A nanobody against a PIN domain-containing protein: reading the interface one round at a time

The target is a PIN domain-containing protein from Gammaproteobacteria: MTQAQWVVDASALLAAIHNEPGGTYVQQSIDHCVISAVNWSEVLQKLDKSGVEVNKIDTSLKALGLTVTNFTEEDAHLSASLWATCKVLGLSLADRACLATAIRLRTKVITADHAWKKLEIDIQIHLIR
The starting binder is a nanobody, numbered here straight along its chain: QVQLVETGGGLVQAGGSLRLSCAASGRTFSDYAMAWFRQAPGTEREFVALIMRYGKTKYADSVKGRFVISRDNDKNMAYLQMNSLKSEDTAIYYCGATDSIIFSPRIPPSTFDYWGQGTQVTVSS

The predicted pose of the binder on its target:
């Protein structure tokens, strides 16, 4: 049985957590969302820096159905393959980890970063705003 | 396996227009990115245009603004609308298909696993 899932980057998930414009899309579908452990670390770091109780957010989001997936060796290969395309747009290793995860899972990626519209890759990119 | 057949080639005057069609049969067409390449005598097959499964397009600099690639997944067709044709556009045009997801900035013919037999386009001055 295949459950519909899609990958979020840190920007999309933070928009949901902070009630930013476009975050409602992610809030309403959190039980379909998958995030790479790499991008999860970005979310947790920003929440910790702002004084948020990270363990509570971790528990809460997972209880709502958020899936955190490991960064695999396959993801490492895919991330390396994305270098040439992504460097022209200034996308980081963390951005490539997100894209690699979406490629591996054969699903769309959700982001707030408009630069991703310019990527020459054959996956669906959904901008929340 | 997918089989590709190009049609729509022919003789056209410079400044004119021509539409090439690529009919696909066999496996699901919607699983492939589609491209047009061309080859003039004495040259290597060169990239013309790409259309990805989700509709993103890329063009060679020499054809930007003049050529438009499109696809119709319901009819298993890819198209190349060629406008403002120049004598330099004279070539055999080939349709290609790939299931690749990541594309390099330059798109070599080796990216594509399936090819049609080509259709001749000749632009007279």
């Amino acid at each position: 049985m295949t459950q519909a899932q899609w990958v979020v980057d840190a920007s999309a998930l933070l928009a949901a957590i902070h009630n930013e414009p476009g975050g409602t899309y992610v809030q309403q579908s959190i039980d379909h969302c998958v995030i790479s452990a790499v991008n999860w670390s970005e979310v947790l770091q920003k929440l910790d820096k702002s004084g948020v109780e990270v363990n509570k957010i971790d528990t809460s989001l997972k209880a709502l159905g958020l899936t955190v997936t490991n960064f695999t060796e396959e993801d490492a290969h895919l991330s390396a393959s994305l270098w040439a395309t992504c460097k022209v747009l200034g996308l980081s290793l963390a951005d490539r980890a997100c894209l690699a995860t979406a490629i591996r899972l054969r699903t769309k990626v959700i982001t707030a970063d408009h630069a991703w519209k310019k990527l020459e890759i054959d996956i669906q990119i959904h901008l929340i705003r | 396996q997918v089989q590709l057949v190009e049609t729509g080639g022919g003789l056209v005057q410079a400044g004119g227009s021509l539409r090439l069609s690529c009919a696909a049969s066999g496996r699901t067409f919607s699983d492939y990115a589609m491209a047009w390449f061309r080859q003039a005598p004495g040259t290597e097959r060169e990239f013309v245009a790409l259309i990805m499964r989700y509709g993103k397009t890329k063009y060679a600099d020499s054809v930007k603004g003049r050529f438009v690639i499109s696809r119709d997944n319901d009819k298993n067709m890819a198209y190349l609308q060629m406008n403002s044709l120049k004598s330099e556009d004279t070539a055999i045009y080939y349709c290609g298909a790939t299931d690749s997801i990541i594309f390099s900035p330059r798109i070599p013919p080796s990216t594509f696993d399936y090819w049609g037999q080509g259709t001749q386009v000749t632009v007279s001055s």

The structures and outcomes below are all computed by a structure prediction model, and no experiment has tested them.

What happens if K56, in the nanobody's CDR2, becomes arginine? The mutation is K56→R. In the starting design, K56 uses its side chain to hydrogen-bond to the backbone of the target's L119. Arginine keeps the positive charge but is bulkier. By the model, the mutant is less likely to bind, and the starting design stays the running best. No reliable placement of the complex emerges, so R56 has no contacts to read. One possible reason is that the larger head group fits less easily beside L119.

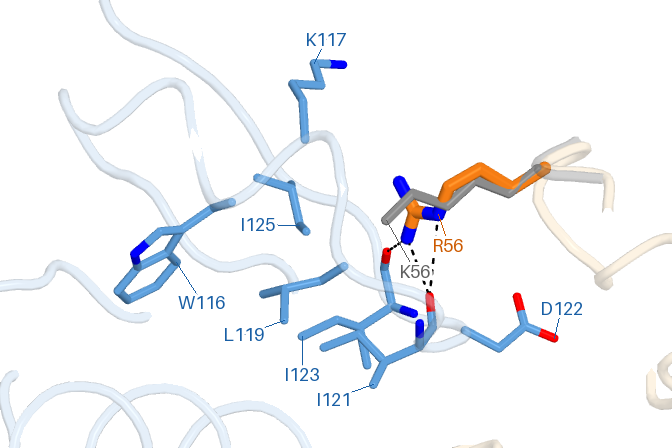
Close-up of K56→R, with the old side chain in gray, the new one in orange and the target's W116, K117, L119, I121, D122, I123 and I125 in blue. Dashes in these pictures mark polar contacts in a single prediction; the text goes by what most predictions agree on, which may be fewer bonds.

Does CDR2 need its tyrosine at position 54? Y54 hydrogen-bonds through its backbone to the target's D122 and lies against D122, I123 and Q124. The mutation is Y54→I, which swaps a large aromatic ring for a smaller, greasy side chain. The predicted effect is positive, so I54 is carried forward. The backbone bond to D122 remains, as does the packing on D122 and I123, while Q124 is let go. I102, in CDR3, also gains contact with the target's S81. Isoleucine may simply be a good match for greasy I123.

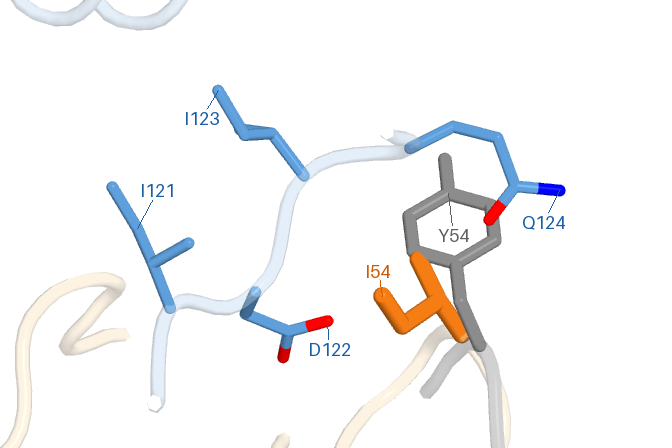
Close-up of Y54→I with the target's I121, D122, I123 and Q124.

Could position 54 take a charge instead, while CDR3 is trimmed slightly? This round pairs I54→R with I102→V. I54 has the contacts just described, and I102 sits against the target's S81, L82, I103 and I121. The pair is much less likely to bind, by the model, and the running best keeps both isoleucines. The predicted complex loses its definite arrangement. Putting a charged side chain next to I123 is a plausible cost, but the two mutations are not separated here.

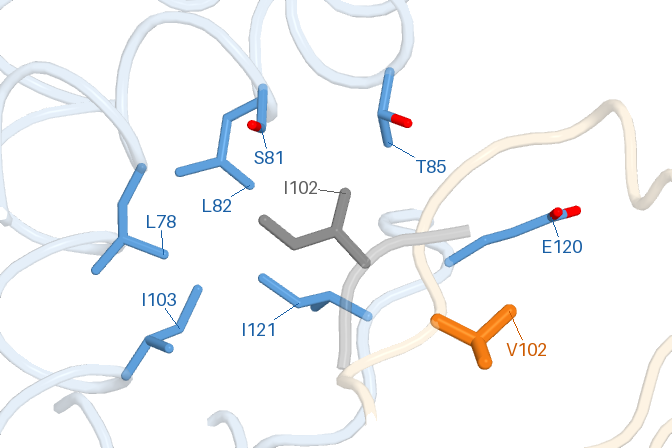
Close-up of I102→V, laid onto the earlier design's pose, with the target's L78, S81, L82, T85, I103, E120 and I121.

How much depends on R53 in CDR2? It meets the target's D122 in several ways: a backbone hydrogen bond, side-chain packing and a salt bridge. The mutation is R53→H, which gives a shorter side chain with a much weaker hold on positive charge. The predicted effect is strongly negative, and R53 stays. The model finds no dependable pose for H53. Weakening the charge attraction to D122 is the likely reason.

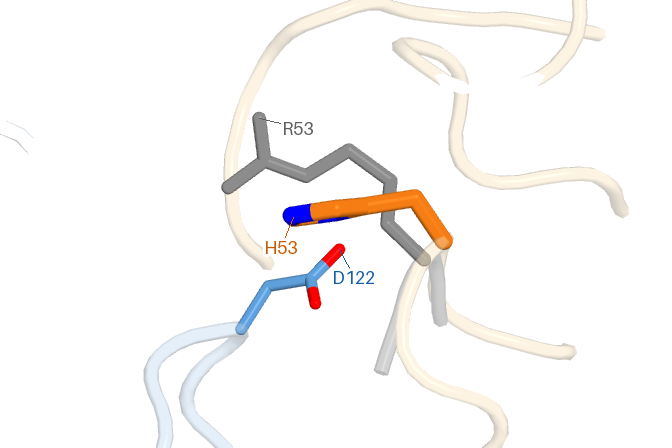
Close-up of R53→H, laid onto the earlier design's pose, with the target's D122.

Can two small serines in CDR3 be put to better use? S100 and S104 make only marginal contact, with the target's D122 and E120 respectively. The mutations are S100→R and S104→E. Together they are much more likely to bind, by the model, and both join the running best. Yet R100 makes no lasting contact with the target, and E104 only grazes S81 and T85. The larger changes are nearby: D99 now hydrogen-bonds through its backbone to the target's R106, and I101 packs on R106. In exchange, M52 loses E120, I101 loses a backbone bond to D122, and I102 loses S81. The contacts do not fully explain so large a gain, nor show which mutation matters more.

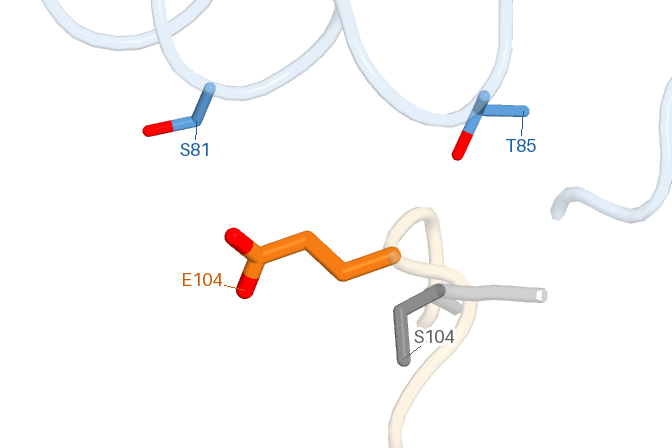
Close-up of S104→E with the target's S81 and T85.

Would lysines serve in place of R53 and I101? The mutations are R53→K and I101→K. R53 still holds D122 by salt bridge and now also hydrogen-bonds to its backbone through the side chain, although it sits near the like-charged R106 of the target. I101 packs on the target's I103, R106, D122 and I123. The double mutant is far less likely to bind, by the model, and is dropped. It yields no trustworthy interface. A charged lysine is a poor substitute for isoleucine against I103 and I123, though R53→K may contribute too.

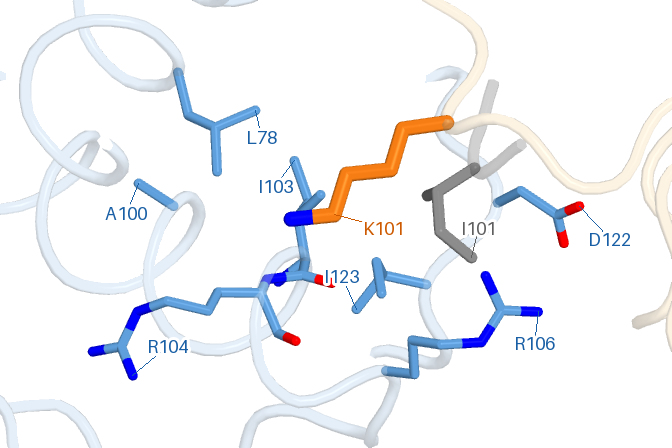
Close-up of I101→K, laid onto the earlier design's pose, with the target's L78, A100, I103, R104, R106, D122 and I123.

What if K56 loses its charge and most of its length? Its side chain now hydrogen-bonds to the backbones of both L119 and I121 on the target. The mutation is K56→V. The predicted effect is strongly negative, and K56 remains. No settled pose is left to inspect. Valine is too short to reach as lysine does and cannot form those hydrogen bonds, which probably hurts.

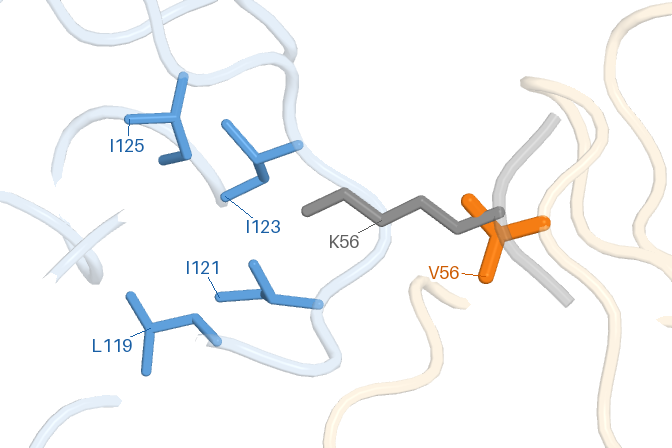
Close-up of K56→V with the target's L119, I121, I123 and I125.

Can serine stand in for R53 if D99, in CDR3, is lengthened at the same time? The mutations are R53→S and D99→E. R53 has its cluster of contacts with D122, and D99 has its backbone bond to R106. The pair is much less likely to bind, by the model, so the running best is unchanged. S53 still hydrogen-bonds to D122, and E99 keeps the bond to R106. What disappears is the salt bridge to D122, the likeliest reason for the drop, though D99→E cannot be cleared of blame.

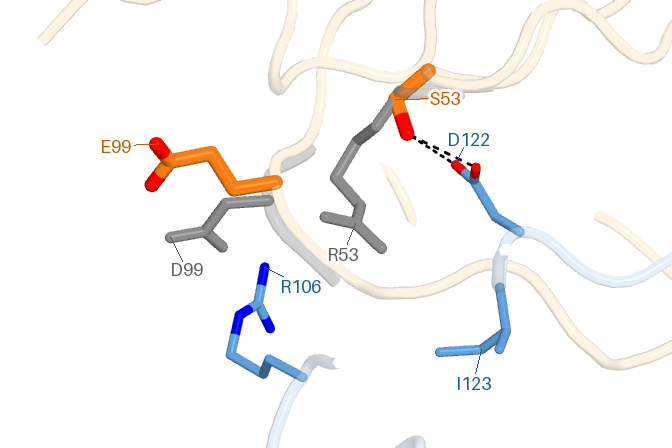
Close-up of R53→S and D99→E with the target's R106, D122 and I123.

Could a pair of tyrosines do the work here? The mutations are A33→Y, in CDR1, and R53→Y. A33 has only a glancing contact with D122, while R53 grips it. The predicted effect is strongly negative, and neither tyrosine is kept. The model cannot place this variant securely. Tyrosine has no positive charge to offer D122, and A33 gives way to something far bulkier; either could be at fault.

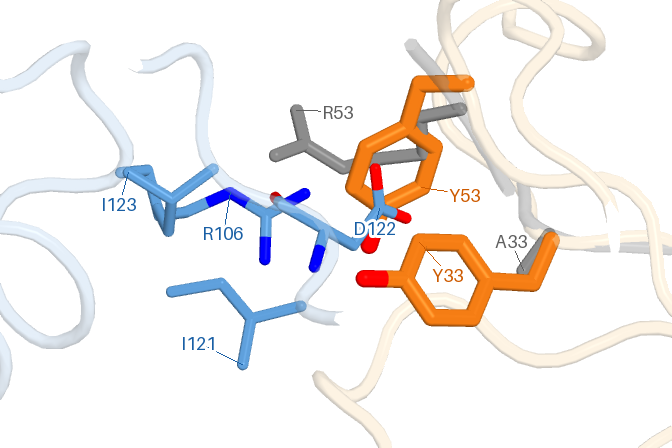
Close-up of R53→Y and A33→Y, laid onto the earlier design's pose, with the target's R106, I121, D122 and I123.

Does the greasy patch under CDR3 insist on phenylalanine? F103 packs on the target's L78, S81, L82, I103 and I121, and its backbone bonds to T85. The mutations are F103→H and D113→A; D113, also in CDR3, has no steady contact with the target. This pair is more likely to bind, by the model, and both changes are carried forward. H103 gives up L78 but keeps the other contacts and adds a hydrogen bond to S81. E104 now packs on S81 as well. A ring that is both flat and polar may suit this mixed surface, though D113→A could share the credit.

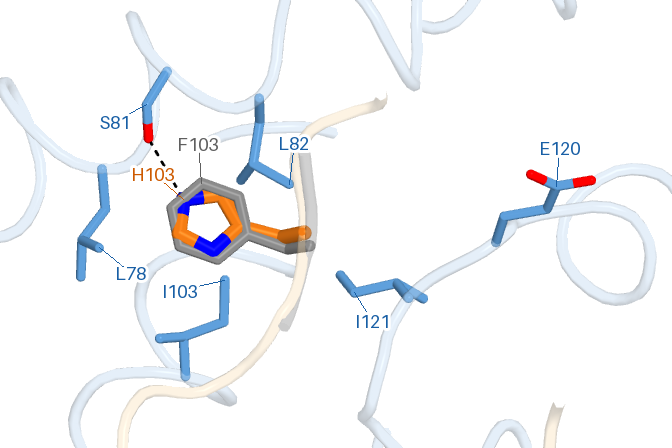
Close-up of F103→H with the target's L78, S81, L82, I103, E120 and I121.

Is there room for an aromatic ring at position 33 alone? The mutation is A33→F, at the CDR1 alanine that just grazes D122. The mutant is far less likely to bind, by the model, and A33 stays. The predicted arrangement breaks down. The added bulk probably has no comfortable place there.

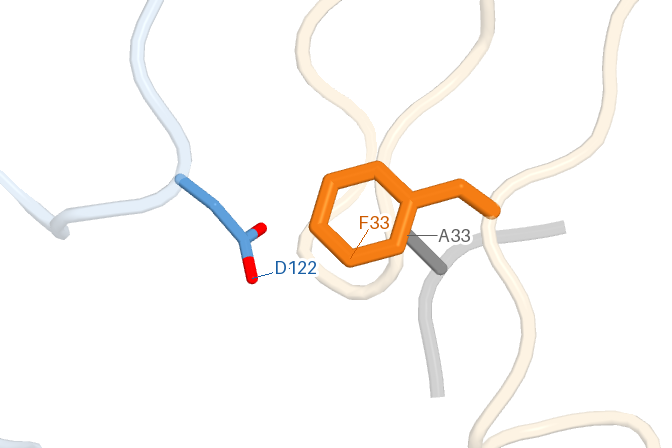
Close-up of A33→F with the target's D122.

How exact must the greasy side chains of CDR2 be? The mutations are M52→Q and I54→V. M52 packs on the target's I121 and D122; I54 packs on D122 and I123 and has its backbone bond to D122. The predicted effect is strongly negative, and the running best stands. No convincing pose remains. Polar glutamine is a weaker partner for I121, a likely cost, but the shared round leaves valine's part unknown.

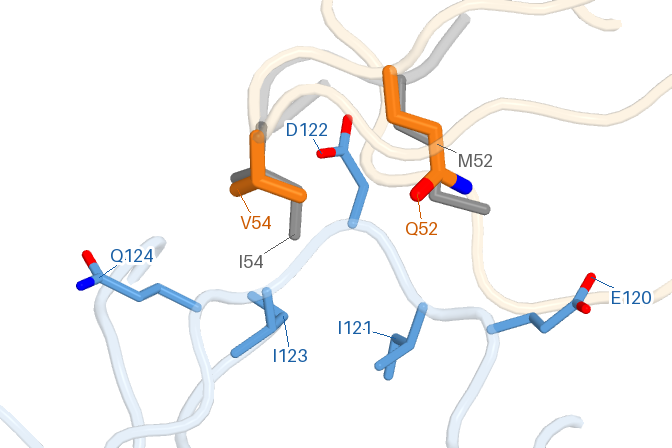
Close-up of I54→V and M52→Q with the target's E120, I121, D122, I123 and Q124.

Can H103 become acidic while R53 becomes lysine? The mutations are H103→D and R53→K. H103 bonds to S81 and T85 and packs on S81, L82, I103 and I121; R53 holds D122. The pair is much less likely to bind, by the model, and both are discarded. The model offers no firm interface. Aspartate brings charge and no ring to a largely greasy patch, a probable problem, with R53→K again a possible contributor.

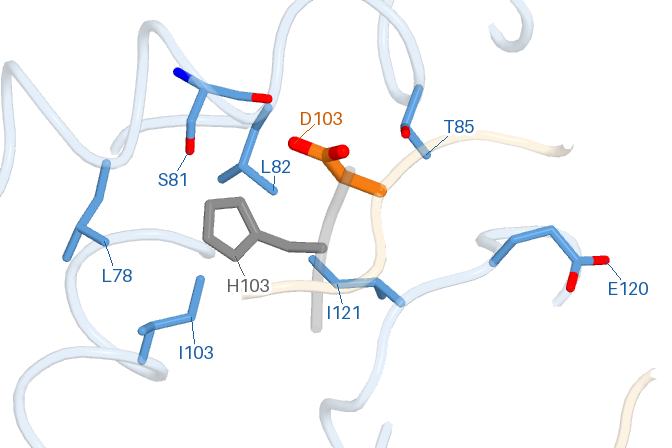
Close-up of H103→D with the target's L78, S81, L82, T85, I103, E120 and I121.

Will another greasy residue do at position 52? The mutation is M52→L, replacing the methionine that rests on I121 and D122. The predicted effect is strongly negative, so M52 stays. L52 touches only D122, and K56 loses its bond to the backbone of I121. Leucine is shorter than methionine, which may be why I121 is out of reach.

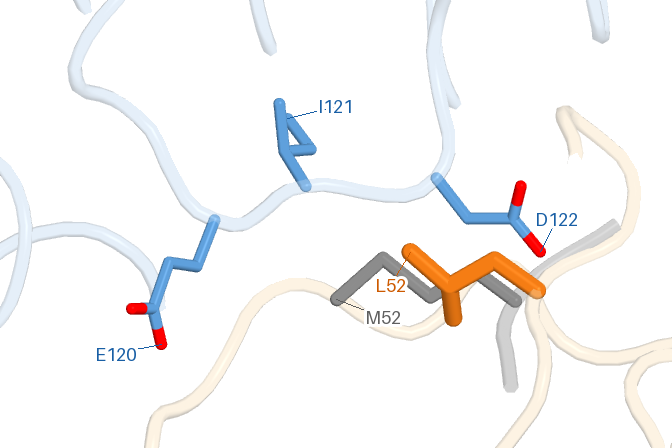
Close-up of M52→L with the target's E120, I121 and D122.

Can a long, uncharged side chain replace K56? The mutation is K56→M, at the residue that bonds to the backbones of L119 and I121. By the model, binding is about as likely as before, and K56 is retained. M56 gives up both bonds and packs on E120 instead. Its length and flexibility, close to lysine's, may compensate for the lost polarity.

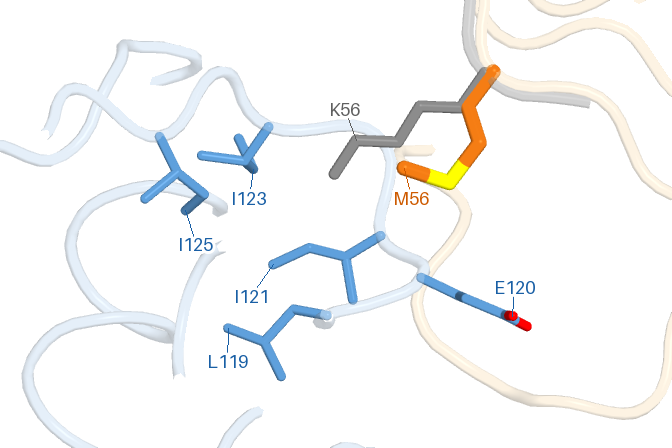
Close-up of K56→M with the target's L119, E120, I121, I123 and I125.

Can two isoleucines be reshaped without leaving the greasy family? The mutations are I54→L and I101→V. I54 touches D122 and I123; I101 packs on I103, R106, D122 and I123. The double mutant is far less likely to bind, by the model, and the running best holds. L54 keeps its contacts and even adds Q124, but V101 loses R106, and K56 loses its bond to I121. Valine's smaller size may explain the lost packing, though the modest contact changes do not account for so large a drop.

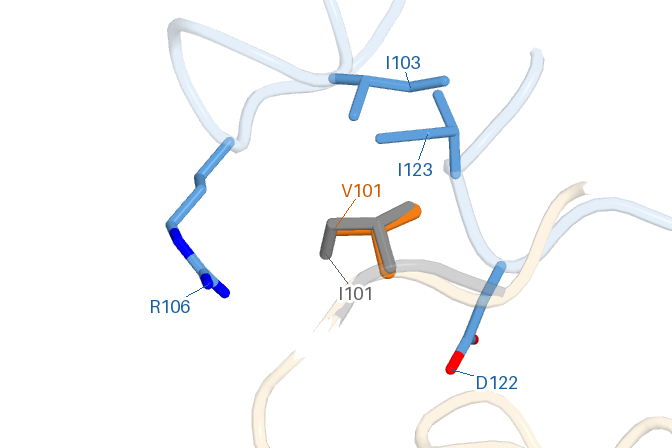
Close-up of I101→V with the target's I103, R106, D122 and I123.

The overall best therefore carries Y54→I, S100→R, S104→E, F103→H and D113→A, and is much more likely to bind than the starting design, by the model: QVQLVETGGGLVQAGGSLRLSCAASGRTFSDYAMAWFRQAPGTEREFVALIMRIGKTKYADSVKGRFVISRDNDKNMAYLQMNSLKSEDTAIYYCGATDRIIHEPRIPPSTFAYWGQGTQVTVSS

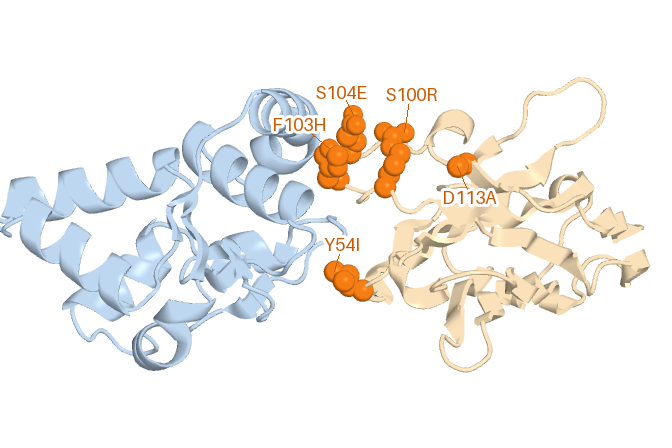
The whole final complex, with the target in pale blue, the binder in pale orange and the side chains that differ from the start as orange spheres.

What does this target want from a binder? The predictions favor an arginine at 53 facing D122: histidine alone fails there, and lysine, serine and tyrosine fail in company with other mutations. They favor methionine at 52, since even leucine does badly. Isoleucine at 54 improves on tyrosine, while arginine, valine and leucine were tried there only in losing pairs. Position 56 favors a long, flexible side chain: lysine or methionine, rather than valine or arginine. Position 33 is best left small. In CDR3, isoleucine at 101 looks well suited to I103 and I123, and histidine at 103 to the patch around S81 and L82, although both readings rest on paired mutations. R100 and E104 arrive with a large predicted gain that their own contacts do not explain, so they are worth keeping together. Above all, the predictions advise against weakening the positive charge opposite D122, adding bulk at 33, or placing charge against the target's greasy surfaces.